# Refining a nanobody against a Limnobaculum DUF2513 protein

The target is a DUF2513 domain-containing protein from Limnobaculum: MRRAMKRDLELLEVILSKVEQQPQGAPFITNKDFPNRDPALVAAHIQLLCDKHYIMAAQNGDDKWSISRITFDGYDYLELLRESTLT

The starting binder is a 123-residue nanobody: QVQLQESGGGLVQAGGSLRLSCAASGRGSGLLEMGWFRQAPGKEREFVTAIKWFTGATNYADSVKGRFTISRDNAKNTAYLQMNSLKPEDTAVYYCAGLGLIDLDGGRPTIYWGQGTQVTVSS

The site combines helical target residues, including L9, L12, L48, Y77, L80 and L81, with loop residues such as R7, Y54 and the tail from S84 to T87. The nanobody meets it with all three binding loops, CDR1 to CDR3, and framework residue F47. Numbering is sequential along each chain and follows no antibody scheme. All structures and binding effects here are computed rather than measured, and could be mistaken.

Each candidate is built on the current lead, the best design so far, and compared with it.

1. The first candidate changes L to F at position 32, in CDR1. Against the target, it is predicted to perform worse than the starting design, which remains the lead. L32 rests against target L9 and L81, whereas the F32 variant cannot be placed reliably on the target. Both side chains are hydrophobic, so the size or rigidity of the ring may be the difficulty.

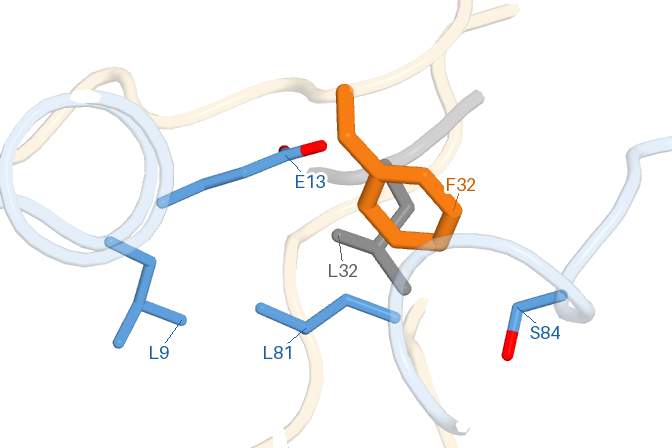
L to F at position 32 near target L9, E13, L81 and S84, with the old side chain gray, the new one orange and target residues blue. The close-ups each come from a single predicted structure, whose polar contacts are dashed; the text follows the consensus of the predictions, so the two can differ.

2. After D to F at position 105, in CDR3, the binder is predicted to hold the target far more tightly than the current lead does. D105 forms a salt bridge with target K52. F105 gives up that charge pairing but still touches the lysine, and it also reaches target L12, L48, Y54 and Y77. Burying a ring among leucines and tyrosines is probably worth more than the salt bridge. Nearby contacts shift too: binder T55 meets target R82, and binder L104 trades target L48 for L9 and gains a backbone hydrogen bond to Y77. Binder L32 and L101 lose target L9 and Y77, respectively. This candidate becomes the lead.

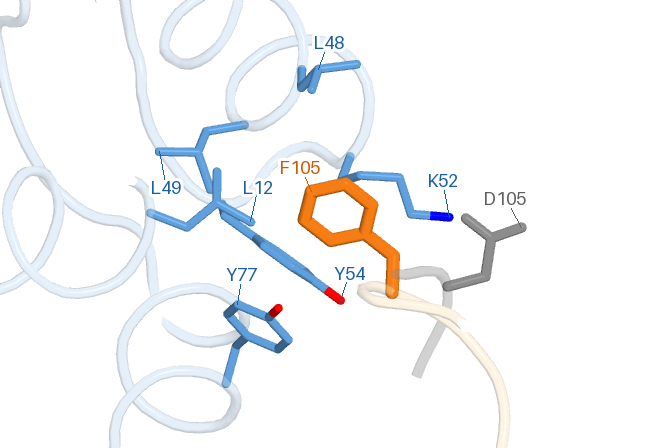
D to F at position 105, with target L12, L48, L49, K52, Y54 and Y77.

3. With F to L at position 54, in CDR2, and G to R at position 107, in CDR3, binding is expected to fall sharply. In the current lead, F54 lies across target L9, E10, E13 and L81, while G107 has no stable contact. The candidate has no dependable binding geometry. Leucine may cover that helical surface less well, but the pair does not separate the two effects.

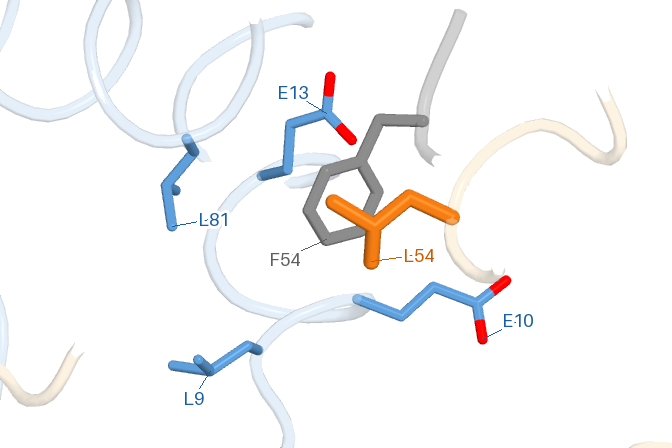
F to L at position 54, with target L9, E10, E13 and L81.

4. Placed alone in the current lead, F to G at position 54 shifts predicted binding very unfavorably. Glycine removes the whole side chain that covers target L9, E10, E13 and L81, and no convincing complex emerges. This single mutation points to a need for the ring, although added backbone flexibility could also contribute.

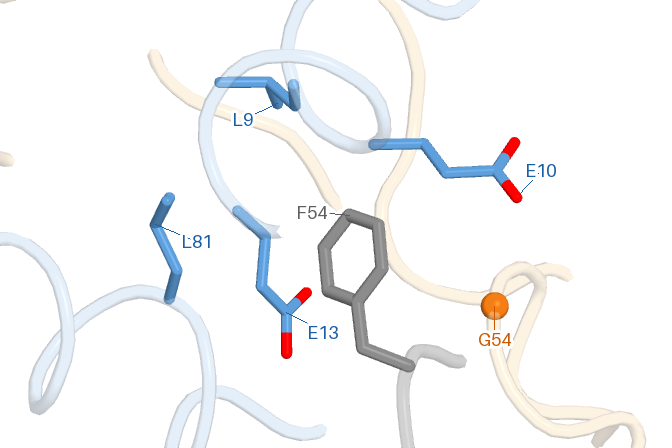
F to G at position 54, with target L9, E10, E13 and L81.

5. A candidate with D to E at position 103 and L to I at position 104, both in CDR3, is predicted to perform better than the current lead. Neither acidic residue at 103 makes a lasting contact. I104 keeps the leucine's contacts with target R7 and L9 and its backbone hydrogen bond to Y77, and adds L12. The different branching may fit this hydrophobic surface more closely, though neither mutation is tested alone. Both are carried forward.

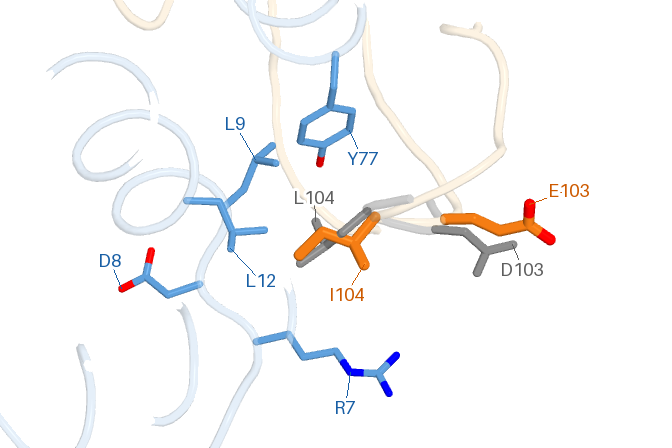
L to I at position 104 and D to E at position 103, with target R7, D8, L9, L12 and Y77.

6. After S to V at position 29, in CDR1, and L to I at position 99, in CDR3, the modelled hold is looser than the current lead's. S29 grazes target L9, and V29 has no consistent partner. I99 meets the same target residues as L99, namely S84, T85 and L86. These small differences do not explain the decline, and the lead stands.

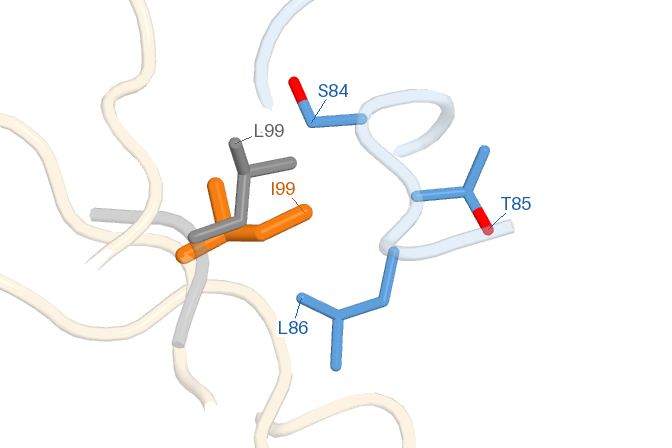
L to I at position 99, with target S84, T85 and L86.

7. With G to N at position 30, in CDR1, and L to G at position 101, in CDR3, binding is expected to drop far below the current lead's. G30 only brushes target L9, while L101 now sits against it. The candidate cannot be positioned with confidence. Losing the leucine could uncover hydrophobic surface and loosen CDR3, but the asparagine may share the blame.

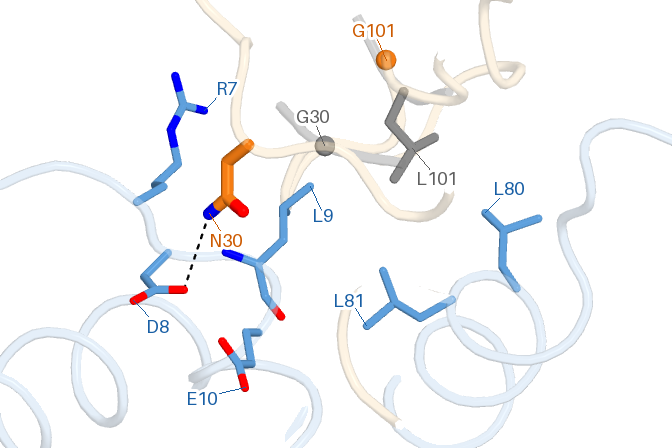
G to N at position 30 and L to G at position 101, with target R7, D8, L9, E10, L80 and L81.

8. Introducing F to A at position 105 moves predicted binding strongly downward. In the current lead, the ring occupies a pocket lined by target L12, L48, L49, K52, Y54 and Y77. With alanine there is no reliable bound arrangement, plausibly because a methyl group leaves most of that pocket empty.

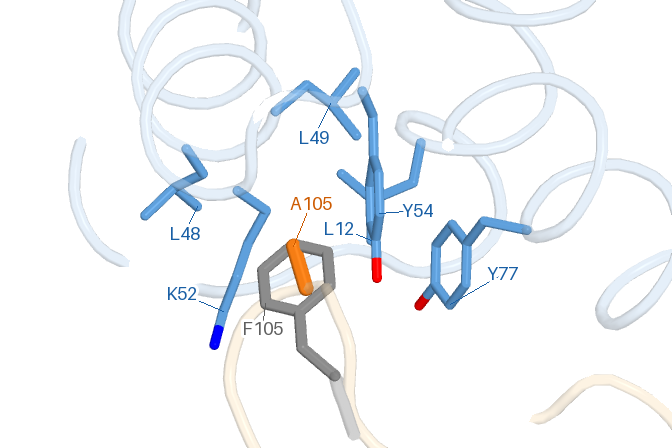
F to A at position 105, with target L12, L48, L49, K52, Y54 and Y77.

9. The candidate carrying G to H at position 30 and K to T at position 52, in CDR2, is predicted to perform far worse than the current lead. Binder K52 donates a hydrogen bond to the backbone of target S84, and G30 lies at the edge of target L9. Threonine may be too short to reach the tail, or histidine may crowd CDR1. The variant's placement is too uncertain to tell.

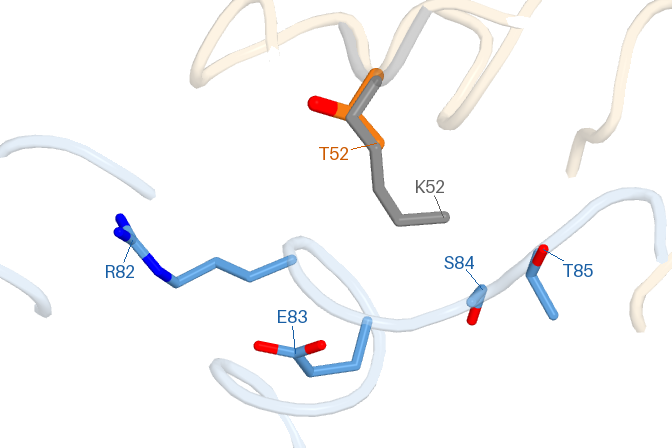
K to T at position 52, overlaid on the earlier design's pose, with target R82, E83, S84 and T85.

10. After G to T at position 30 and F to W at position 54, the binder is predicted to hold on far more loosely than the current lead. T30 makes fuller contact with target L9 than glycine does. W54, however, keeps only target E10 and loses L9, E13 and L81. The larger ring seems unable to sit as phenylalanine does, though threonine could also be displacing it.

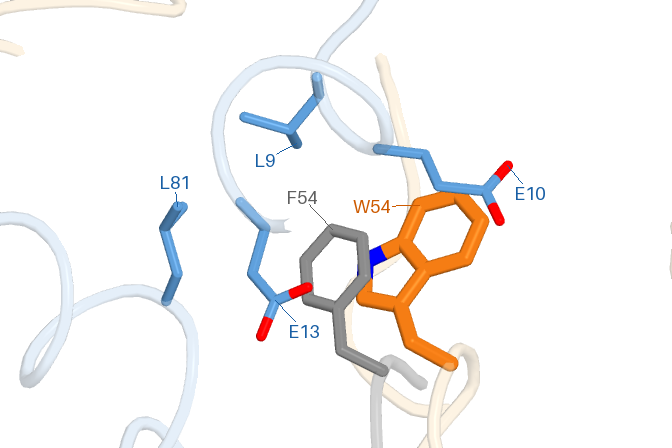
F to W at position 54, with target L9, E10, E13 and L81.

11. Combining F to L at position 54 with F to D at position 105 is expected to reduce binding greatly. One lost ring covers the patch around target L9 and L81, and the other fills the pocket around target L48 and Y77. No trustworthy complex results, so there is no evidence that aspartate recovers its original salt bridge to target K52.

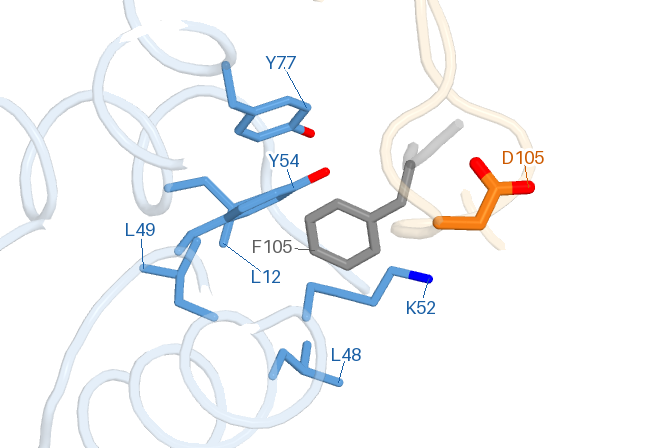
F to D at position 105, with target L12, L48, L49, K52, Y54 and Y77.

12. Tried again, now in a lead containing E103, I104 and F105, L to F at position 32 gives a large unfavorable shift in predicted binding. Here L32 touches target L81, and the F32 variant again finds no well-defined placement. Setbacks in two backgrounds suggest that this position has little room for a phenyl ring.

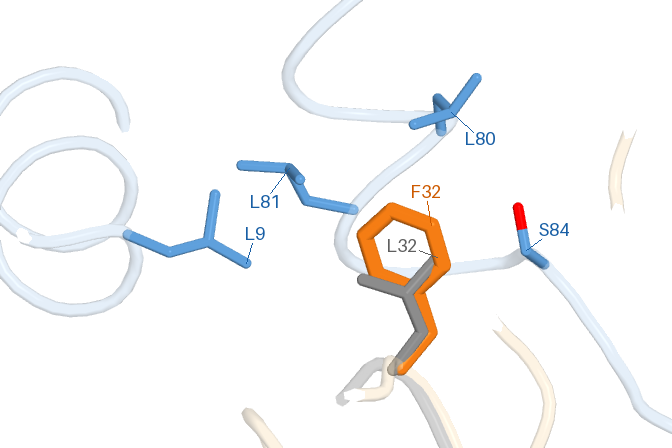
L to F at position 32, overlaid on the earlier design's pose, with target L9, L80, L81 and S84.

13. The candidate with G to T at position 28, in CDR1, is computed to perform worse than the current lead. Neither residue has a steady contact, yet binder L32 loses target L81, and binder F54 loses target E13 and L81. Glycine allows backbone angles that threonine disfavors, so the mutation may reshape the loop and disturb its neighbors. A residue can matter without touching the target.

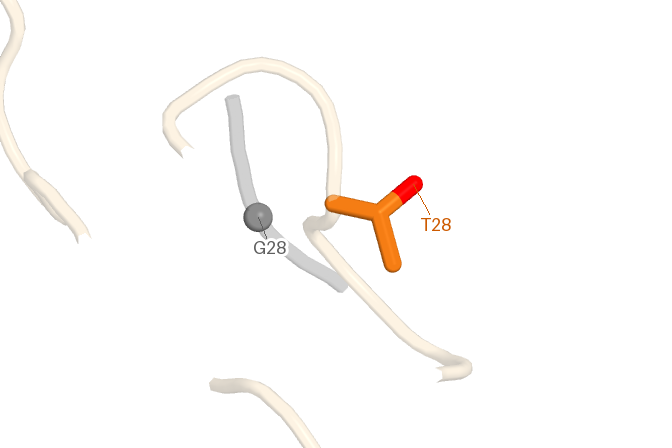
G to T at position 28, with the old binder overlaid on the new pose and no target residue near enough to draw.

14. After G to A at position 100 and G to R at position 107, both in CDR3, the predicted hold is tighter than the current lead's. Position 100 makes no stable contact either way. Where G107 skims target L80, R107 lies against both Y77 and L80, probably using its long side chain to cover them. Binder I104 gains target D8, while binder P109 loses target L80. Alanine might also steady the loop, so the credit belongs to the pair, and both enter the lead. The result hints that the leucine at 54 is the liability in candidate 3.

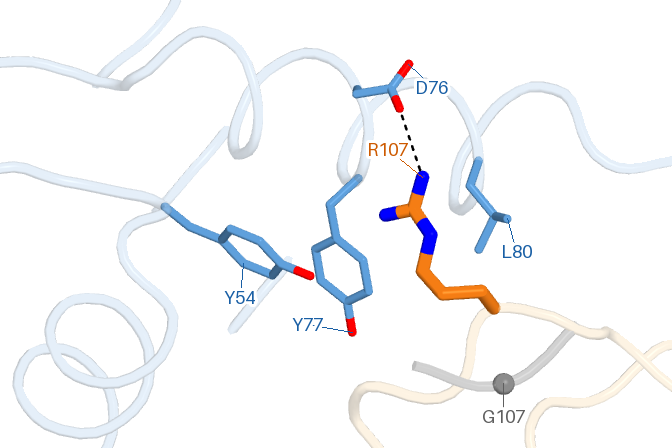
G to R at position 107, with target Y54, D76, Y77 and L80.

15. With G to A at position 30 and F to V at position 105, binding is expected to decrease steeply from the current lead. G30 has only a glancing contact with target L9, whereas F105 fills the pocket of target leucines and tyrosines. The candidate yields no clear bound structure. Valine is hydrophobic but probably too small for the pocket, although alanine at 30 may add to the cost.

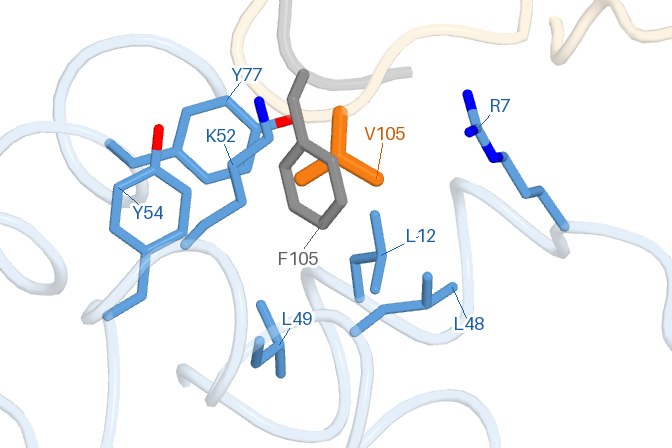
F to V at position 105, with target R7, L12, L48, L49, K52, Y54 and Y77.

16. Placing G to K at position 30 and I to M at position 104 in the current lead shifts predicted binding very unfavorably. K30 reaches well beyond glycine, touching target L9 and L81 and forming salt bridges with E10 and E13. Binder F37 also gains target L86. M104 keeps target R7, L9 and L12 but loses D8 and the backbone hydrogen bond to Y77. Binder K52 loses a hydrogen bond to target T85, and binder L101 loses target L9. Exposed salt bridges often contribute little, which may be why the gains fail to offset the losses.

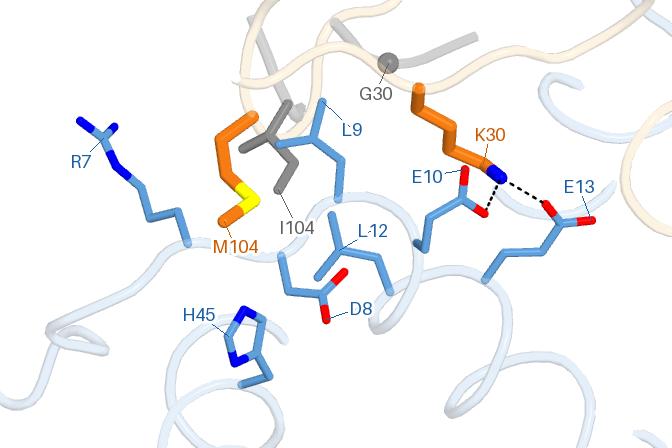
I to M at position 104 and G to K at position 30, with target R7, D8, L9, E10, L12 and E13.

17. A candidate with E to H at position 33, in CDR1, and F to I at position 105 is predicted to perform far worse than the current lead. E33 hydrogen bonds to target T85 and the backbone of L86, and also leans on L86. Histidine may not reproduce those bonds, and isoleucine lacks the flat ring that F105 sets beside target Y54 and Y77. The complex is poorly defined, and either mutation could be responsible.

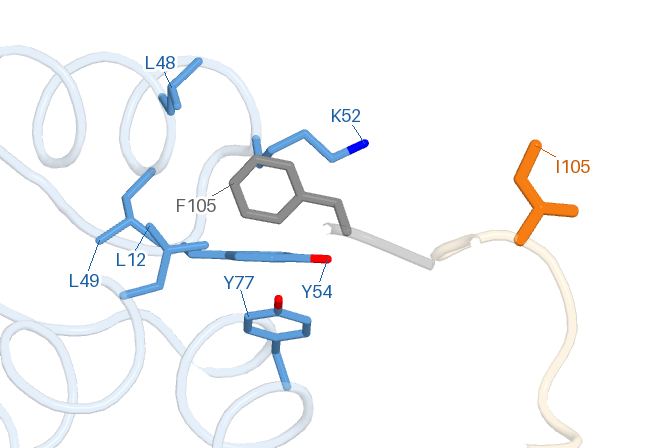
F to I at position 105, overlaid on the earlier design's pose, with target L12, L48, L49, K52, Y54 and Y77.

18. After A to S at position 97, in CDR3, the binder is predicted to hold on about as tightly as the current lead. Both small side chains touch target L86, and the added hydroxyl brings no apparent benefit. The lead keeps its alanine.

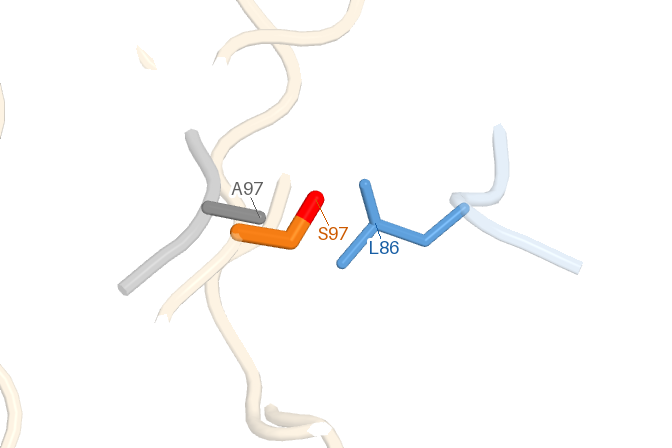
A to S at position 97, with target L86.

The best design overall is candidate 14, which differs from the start by A100, E103, I104, F105 and R107, all in CDR3. It is predicted to bind far better than the starting nanobody, with moderate confidence in the modelled interface.

Its sequence is: QVQLQESGGGLVQAGGSLRLSCAASGRGSGLLEMGWFRQAPGKEREFVTAIKWFTGATNYADSVKGRFTISRDNAKNTAYLQMNSLKPEDTAVYYCAGLALIEIFGRRPTIYWGQGTQVTVSS

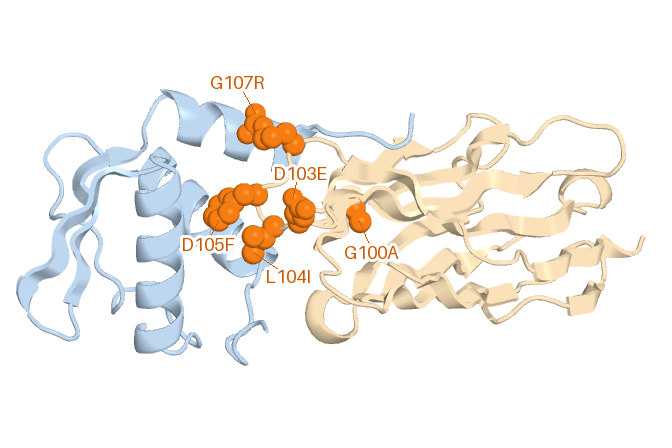
The whole final complex, with the target pale blue, the binder pale orange and side chains that differ from the start as orange spheres.

Against this target, the predictions favor two phenylalanines on the binder. F105 fills the pocket formed by target L12, L48, L49, K52, Y54 and Y77, and gives the only gain traced to a single mutation. F54 covers target L9, E10, E13 and L81. Around them, the favored design places aliphatic side chains at 32, 101 and 104 and a long arginine at 107, with I104 and R107 supported only alongside their partners E103 and A100. It holds the target's tail through hydrogen bonds from binder E33 and K52, hydrophobic contacts from F47, L99 and I111, and a small residue at 97.

The predictions argue against replacing either ring, putting phenylalanine at 32 or putting threonine at 28. Glycine is also the safer choice at 30, since every replacement fares much worse, though always in company with another mutation. New salt bridges appear to be a poor trade when they come with the loss of existing packing and hydrogen bonds.